Engineer: What is the target?

Analyst: A DNA gyrase inhibitor from Oscillospiraceae, possibly just one domain of it. The site combines a helix, nearby strands and loops. Every structure and binding effect here is a computational prediction, with no laboratory measurement behind it.

Engineer: The target sequence is: MKFYIQIKEITVPTCEVIYMRRTGAYGNKNRELMDNFKKWLRANHLYNSKTTIWAIPLDALYSTESSMCRYDVCAAKPKDHVYSSSEIQTREIQGGKYIVFLIPHTAESVMAAWQKCFEGTIQRKCILDTSRPVMECYRKELVDKHYCELYVPIL

The starting design, a 69-residue minibinder, is: DEESSERKRKFLRWFAYVNIRQLIRLIILIIEQIEEMIENGDKDPEKIEALLNQLEELIEELKEAIRRQ

Predicted starting complex, target first:
């Protein structure tokens, strides 16, 4: 049974992002991080119908103590917007080719997508890119329609 | 040695939520991908080399993860 509604291959440019990071066990506290990030975006007039937020868990469970797992919530860096915050950092998200899975915006569907995305990508005859992260993508327009996306990097 | 460490850190970054059992499953999937390519006569040497390199890296990650237990 397919875990996704649609699947596509896309190529995206490298982009600069602003982000907040939490270090600690994956779970409910990362939901709080996402809520805080959205609140900051709203307060700075950076949260509108065209906003995309990326959620990126950065550390593998097989090699990393749970207390040391990093999780980033990211949005495009505003070019001409003035803001100040000690909580906001800047980095790049590497561009390139991705397989993108469109899924329902539910915890169950996101979990299932993480569990099945590698096999789903290989079944498309694609080769995983082990140098870039898998990312959750929350486009405001899709979230409002109860969808979200999982981006799996490919060569 | 520094280059090896940096490569491993980058490799580990995108394997989030993957535990040892899932790492083993990923290794199996890549082996199955190579097998399927051979069965279908798809012998692109660049693709097979990329998959073999990934397999080598994942096996080393598995060895290290098992030592840490």
């Amino acid at each position: 049974m397919k875990f996704y509604i649609q699947i596509k291959e896309i190529t995206v440019p490298t982009c600069e992002v602003i982000y907040m990071r939490r270090t600690g066990a994956y779970g409910n506290k990362n939901r709080e991080l996402m809520d805080n990030f959205k609140k900051w975006l709203r307060a700075n007039h950076l949260y509108n119908s065209k906003t995309t937020i990326w959620a990126i868990p950065l550390d593998a469970l097989y090699s990393t103590e749970s207390s040391m797992c990093r999780y980033d919530v990211c949005a495009a860096k505003p070019k001409d917007h003035v803001y100040s915050s000690s909580e906001i950092q800047t980095r790049e998200i590497q561009g390139g080719k991705y397989i993108v899975f469109l899924i329902p915006h539910t915890a169950e569907s996101v979990m299932a997508a993480w569990q099945k995305c590698f096999e789903g990508t290989i079944q498309r005859k694609c080769i995983l890119d082990t140098s870039r992260p898998v990312m959750e993508c929350y486009r405001k327009e899709l979230v409002d329609k109860h969808y979200c996306e999982l981006y799996v990097p490919i060569l | 040695d520094e280059e090896s460490s940096e490569r491993k850190r980058k490799f580990l970054r995108w394997f989030a939520y993957v535990n040892i059992r899932q790492l083993i499953r990923l290794i199996i999937l890549i082996i199955e991908q190579i097998e399927e390519m051979i069965e279908n006569g798809d012998k692109d040497p660049e693709k097979i080399e990329a998959l073999l390199n990934q397999l080598e890296e994942l096996i080393e990650e598995l060895k290290e993860a098992i030592r840490r237990q």

Substitutions are in the binder, and the partners they touch are the target's. Binder Lys47 rests on target Ile127, while Gln54 touches Thr130 and hydrogen-bonds to the Leu128 backbone. Is binding diminished in the Lys47Ile/Gln54Tyr variant?

Analyst: Yes, it is predicted to be diminished. Ile47 and Tyr54 keep the packing partners, but the hydrogen bond disappears. That may be the cost, though the trial cannot separate the substitutions. The starting design remains the parent sequence, our running best.

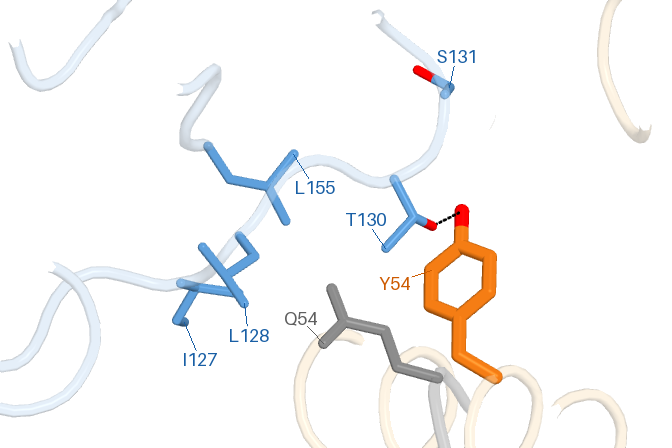
Gln54Tyr near target Ile127, Leu128 and Thr130, with the old side chain gray, the new one orange and target residues blue. The close-ups each come from a single predicted structure, whose polar contacts are dashed; the text follows the consensus of the predictions, so the two can differ.

Engineer: Trp14, in the binder's loop, lies against target Arg132 and Pro133. Any binding penalty from Trp14Met?

Analyst: None; it's a predicted bonus. Met14 contacts Phe118, Leu128, Asp129, Thr130 and Pro153. A slim, flexible side chain probably enters a largely hydrophobic recess that the rigid indole cannot. This becomes the parent sequence.

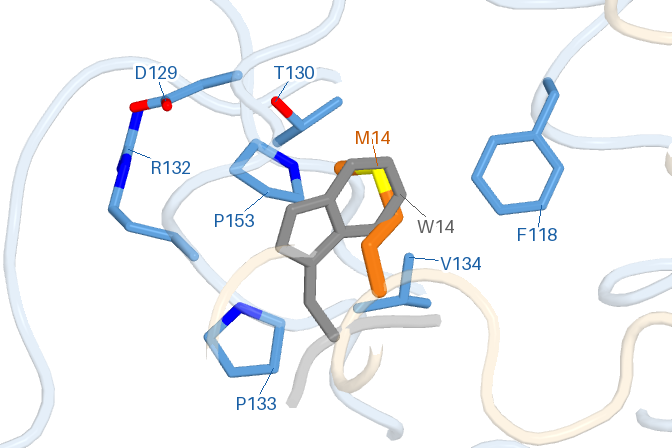
Trp14Met among target Phe118, Thr130, Arg132, Pro133 and Pro153.

Engineer: Next door, Phe15 touches target Phe118 and Thr130. Consider Phe15Tyr. Does it raise, lower, or preserve binding?

Analyst: It lowers predicted binding. Tyr15 keeps Thr130 but trades Phe118 for Tyr62. The added hydroxyl may be unwelcome against a nonpolar surface.

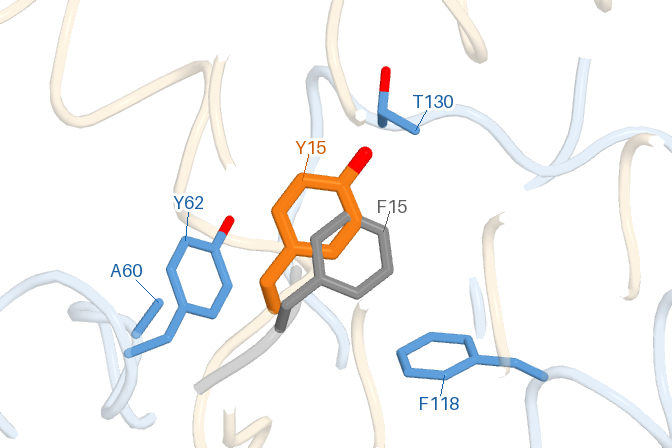
Phe15Tyr with target Tyr62, Phe118 and Thr130.

Engineer: Loop residue Tyr17 nestles against target Tyr26, Pro57 and Trp114, and Leu23, in the binder's second helix, meets Tyr62. Should I worry that Tyr17Ala/Leu23Tyr might wreck binding?

Analyst: Yes, binding is predicted to worsen sharply. Tyr23 still meets Tyr62, but Ala17 reaches only Trp114. Lost packing at 17 is a plausible cause, though either substitution could contribute.

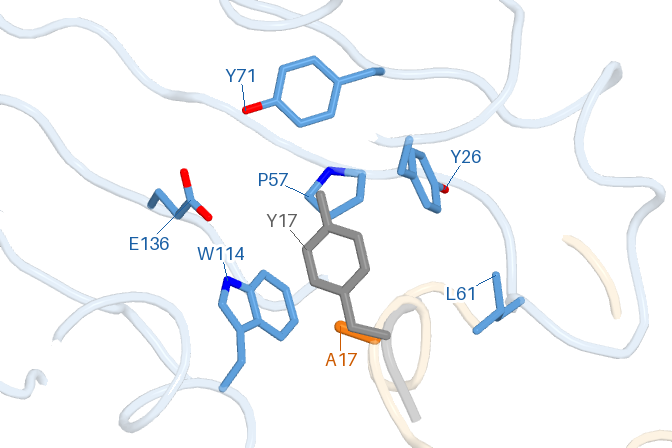
Tyr17Ala with target Tyr26, Pro57 and Trp114.

Engineer: Starting from that same tyrosine packing, is binding diminished in the Tyr17Glu variant?

Analyst: Yes, greatly, in the prediction. Glu17 finds no lasting contact and the binder shifts. A carboxylate probably suits these rings poorly, especially with the target's acidic Glu136 nearby.

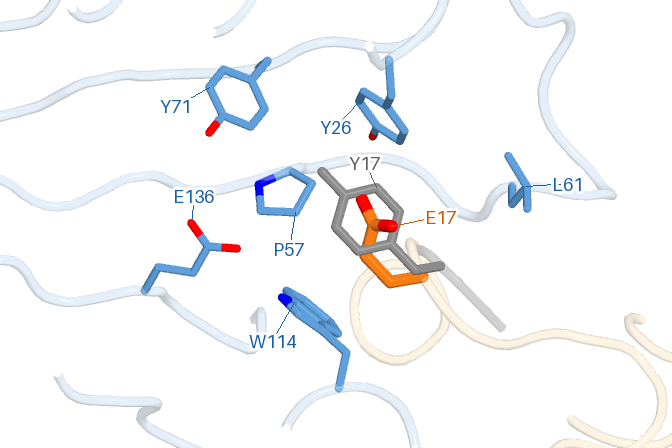
Tyr17Glu with target Tyr26, Pro57, Trp114 and Glu136.

Engineer: Ala65, in the third helix, touches target Tyr62. Any penalty from Ala65Lys?

Analyst: Yes, a predicted penalty. Lys65 still touches Tyr62, so the local contact doesn't explain it. Farther away, binder Met14 loses target Leu128.

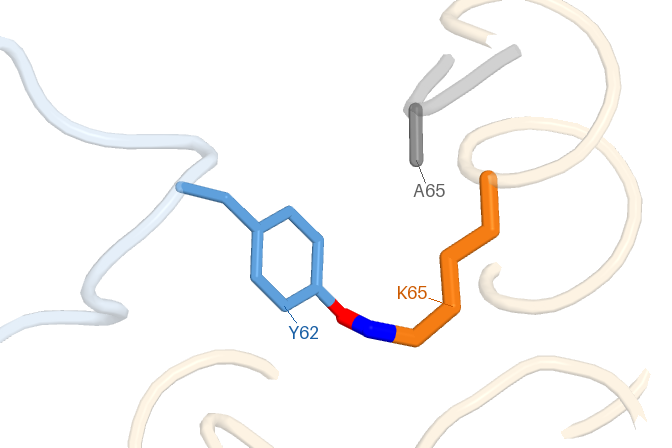
Ala65Lys beside target Tyr62.

Engineer: Gln33, in the second helix, touches target Ile122 and hydrogen-bonds to the Cys126 backbone, while Tyr17 has its three ring partners. Does Tyr17Gly/Gln33His raise, lower, or preserve binding?

Analyst: It lowers modelled binding by a wide margin. Gly17 exchanges its packing for a backbone hydrogen bond with Asp59. His33 touches Ile122 and Lys125 but drops the Cys126 bond. Both losses may matter.

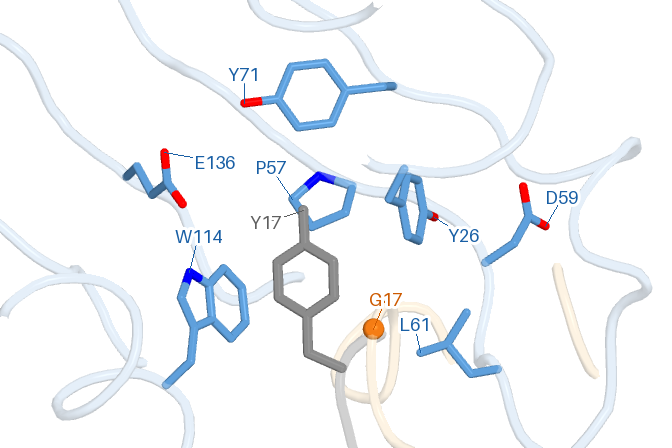
Tyr17Gly with target Tyr26, Pro57, Asp59 and Trp114.

Engineer: Loop residue Arg13 touches target Leu58 and sits near the similarly charged Arg70. Should I worry about Arg13Tyr/Tyr17Gly?

Analyst: Yes, binding is predicted to be far worse. Tyr13 touches Leu58 and Pro133, while Gly17 only grazes Tyr26, Asp59 and Leu61. Any relief from charge repulsion apparently falls short of the costs.

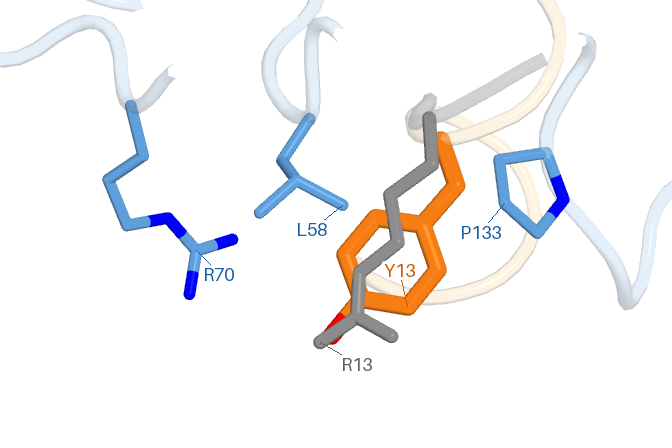
Arg13Tyr with target Leu58, Arg70 and Pro133.

Engineer: Is binding diminished by Tyr17Gly alone, which removes the side chain lying against target Tyr26, Pro57 and Trp114?

Analyst: Yes, predicted binding is diminished. Gly17 makes the backbone bond with Asp59, which seems a poor substitute for packing. The drop is smaller than in either pairing, suggesting that Gln33His and Arg13Tyr each add harm alongside the glycine.

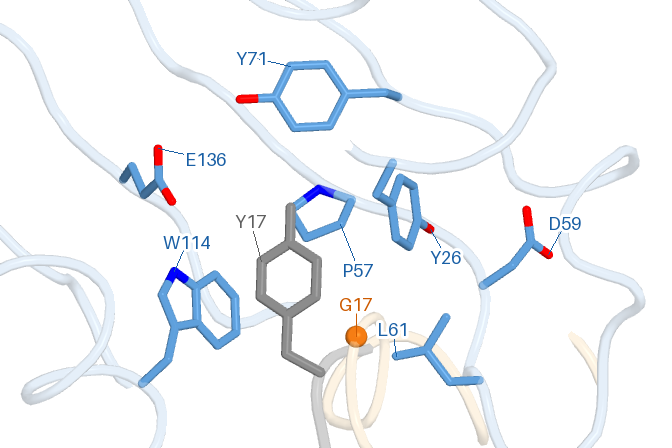
Tyr17Gly with target Tyr26, Pro57, Asp59 and Trp114.

Engineer: Return to Arg13, on target Leu58, and Tyr17, among its rings. Any penalty from Arg13Lys/Tyr17Gly?

Analyst: Yes, a computed penalty, in the same range as glycine alone. Lys13 moves to Ser131, Arg132 and Pro133, and Gly17 again bonds to Asp59. Lysine seems better tolerated than tyrosine here, without rescuing the design.

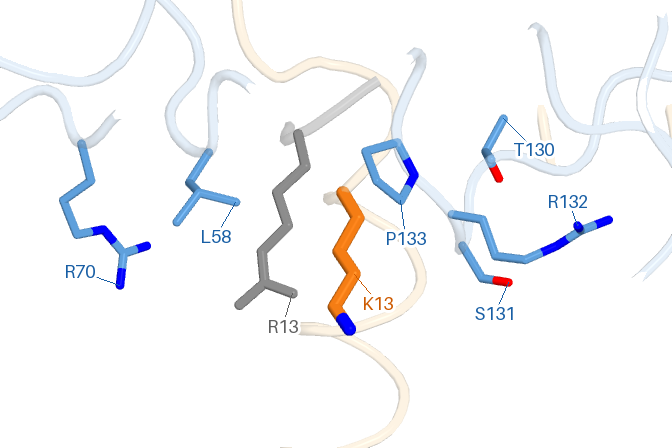
Arg13Lys with target Leu58, Ser131, Arg132 and Pro133.

Engineer: Consider Tyr17Arg, at that same patch. Does it raise, lower, or preserve binding?

Analyst: It roughly preserves predicted binding. Arg17 retains Tyr26, Pro57 and Trp114, adding a backbone bond with Asp59 and a salt bridge with Glu136. Its long chain and flat, cationic tip can lie against aromatic rings, so the patch probably needs reach and compatible charge more than tyrosine itself. With no clear gain, the parent sequence keeps Tyr17.

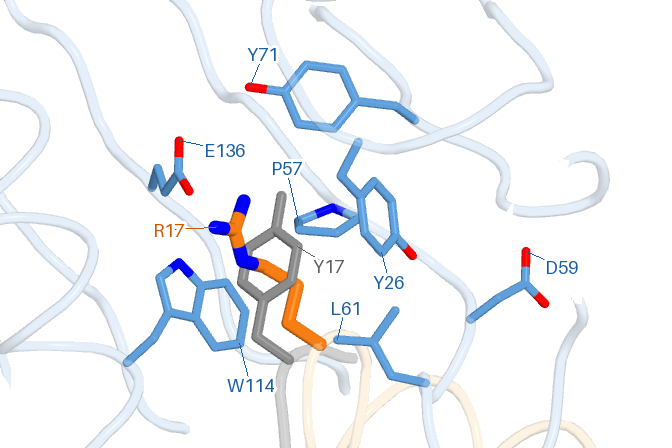
Tyr17Arg with target Tyr26, Pro57, Trp114 and Glu136.

Engineer: In the second helix, Gln22 just brushes target Gln115, and Ile30 brushes Ile122. Should I worry about Gln22Lys/Ile30Thr?

Analyst: No, it is predicted to enhance binding. Lys22 hydrogen-bonds to the Gln115 backbone and forms a salt bridge with Glu119, while Thr30 stays marginal. A positive charge suits that acidic neighbor, though neither substitution is tried alone. Both enter the parent sequence.

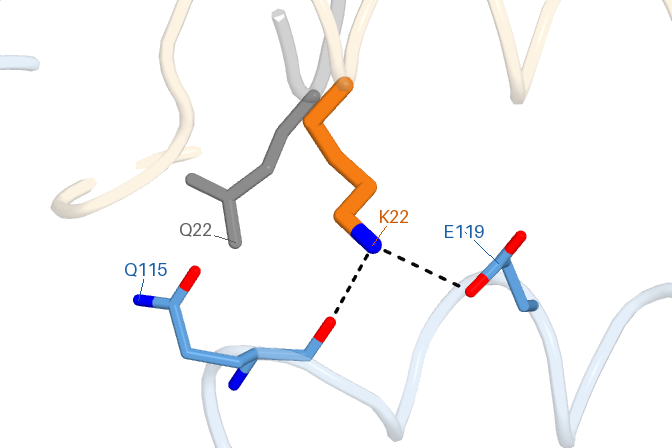
Gln22Lys with target Gln115 and Glu119.

Engineer: In the third helix, Gln54 now touches target Ile127 and Leu128, bonding to the latter's backbone. Glu61 packs against Tyr62 and hydrogen-bonds to it. Is binding diminished in the Gln54Asn/Glu61Leu variant?

Analyst: No; predicted binding is enhanced. Asn54 keeps the Leu128 bond and adds packing and a hydrogen bond with Thr130. Leu61 lies against Ser63 and bonds to it through backbone. The shorter amide may fit this loop better, but the gain belongs to the pair, and both are carried forward.

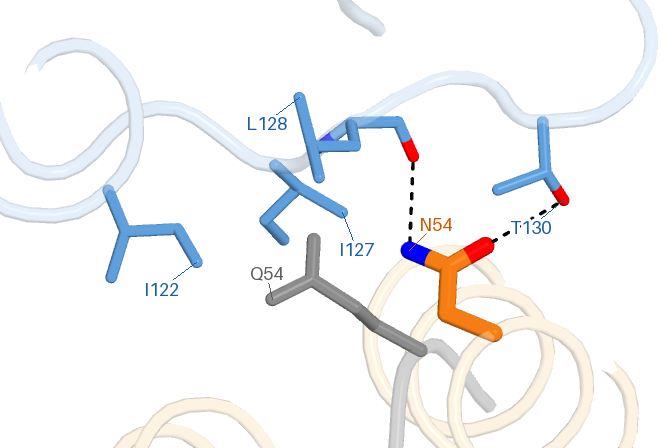
Gln54Asn with target Ile127, Leu128 and Thr130.

Engineer: In this parent sequence, Tyr17 has its usual partners plus a backbone hydrogen bond to target Gln115, and Ala65 touches Tyr62. Any penalty from Tyr17Gly/Ala65Lys?

Analyst: Yes, a predicted penalty. Gly17 keeps only the Gln115 bond, and Lys65 has no persistent partner. Each substitution is unfavorable alone in an earlier parent sequence, so both may contribute.

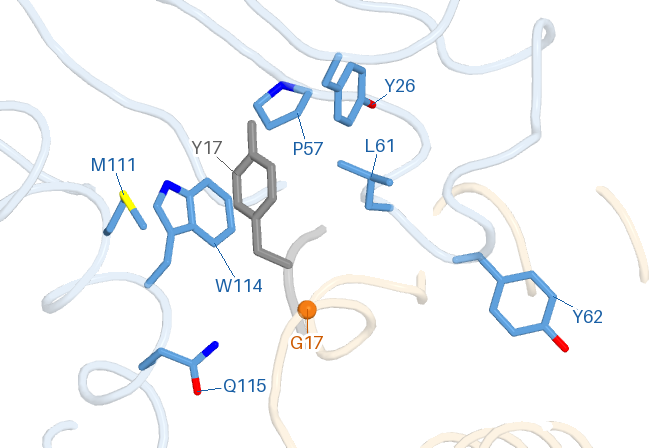
Tyr17Gly with target Tyr26, Pro57, Trp114 and Gln115.

Engineer: Consider Ala65Lys alone here, replacing the alanine against target Tyr62. Does it raise, lower, or preserve binding?

Analyst: It lowers predicted binding again. Lys65 retains Tyr62, but binder Lys22 and Leu61 lose their hydrogen bonds to target Gln115 and Ser63. Perhaps the longer, charged side chain disturbs how the helices sit.

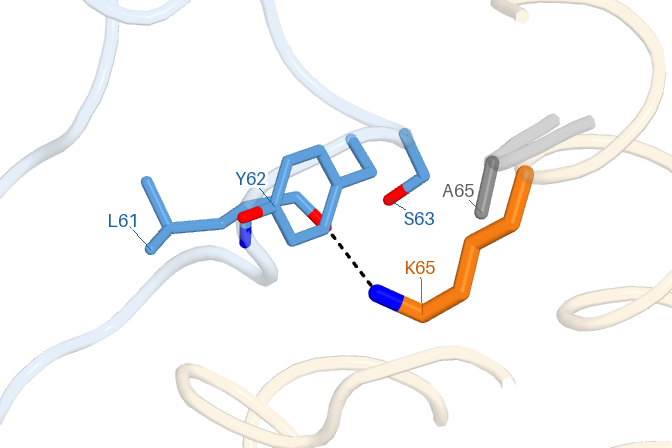
Ala65Lys with target Leu61, Tyr62 and Ser63.

Engineer: At the start of the binder's loop, Phe11 skims target Arg70, and Leu12 rests on Arg132 and Pro133. Should I worry about Phe11Ala/Leu12Glu?

Analyst: No, it seems to leave predicted binding about the same. Ala11 makes a backbone bond with Thr130, while Glu12 touches Ala60 and hydrogen-bonds to Ser63. This stretch appears able to swap partners. The parent sequence stays unchanged.

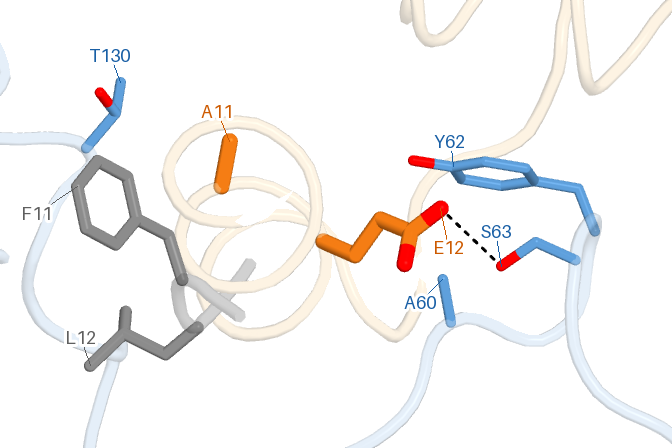
Phe11Ala/Leu12Glu with target Ala60, Tyr62, Ser63 and Thr130, the old binder laid onto the new pose.

Engineer: Lys10, in the first helix, has no consistent partner. Arg68, in the third, lies along target Ser63, Thr64 and Glu65, with a hydrogen bond to the Thr64 backbone and a salt bridge to Glu65. Is binding diminished in the Lys10Asp/Arg68Ala variant?

Analyst: Yes, it is predicted to fall steeply. Asp10 only grazes Arg70, and Ala68 hardly reaches Tyr62. Losing the arginine's network is the likelier cause, although Lys10Asp cannot be excluded.

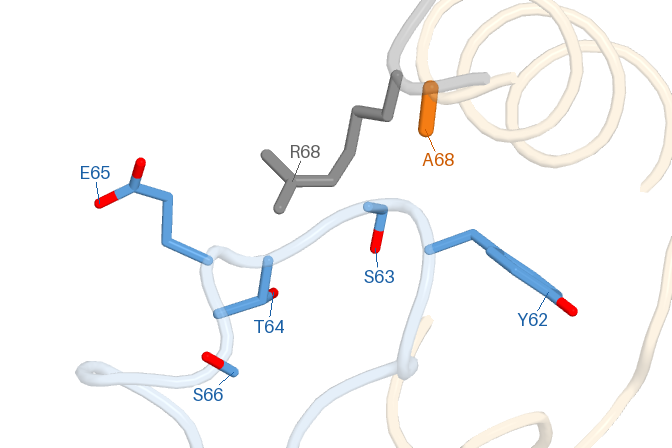
Arg68Ala with target Tyr62, Ser63, Thr64 and Glu65.

Engineer: Which design comes out best overall?

Analyst: The one carrying Trp14Met/Gln22Lys/Ile30Thr/Gln54Asn/Glu61Leu. It is predicted to bind far better than the start, with a confidently modelled interface.

Its sequence is: DEESSERKRKFLRMFAYVNIRKLIRLIILTIEQIEEMIENGDKDPEKIEALLNNLEELIELLKEAIRRQ

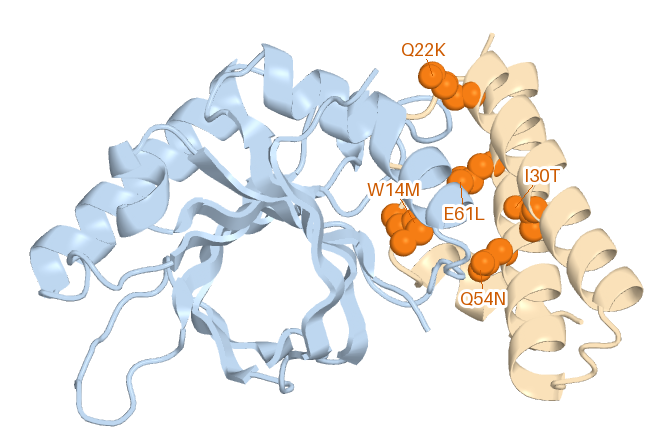
The whole final complex, with the target pale blue, the binder pale orange and side chains that differ from the start as orange spheres.

Engineer: So what does this target want from a binder?

Analyst: The predictions favor a well-packed binder loop: flexible, hydrophobic Met14 reaching target Phe118, Leu128 and Pro153, nonpolar Phe15 beside it, and tyrosine or arginine at 17 against Tyr26, Pro57 and Trp114.

On the binder's helices, they favor positive charge at 22 and 25 near target Gln115 and Glu119, with Leu26 and Leu29 covering Phe118 and Ile122. Amides at 33 and 54 bond to the backbone of target Cys126 and Leu128. Leu61, small Ala65 and Arg68 line the target loop from Tyr62 to Glu65. Support for several of these rests on paired substitutions or contacts alone.

Binder positions 11 and 12 look tolerant. The predictions argue against tiny or acidic residues at 17, tyrosine at 15 and lysine at 65, and, less certainly, against giving up the polar bonds at 33, 54 and 68.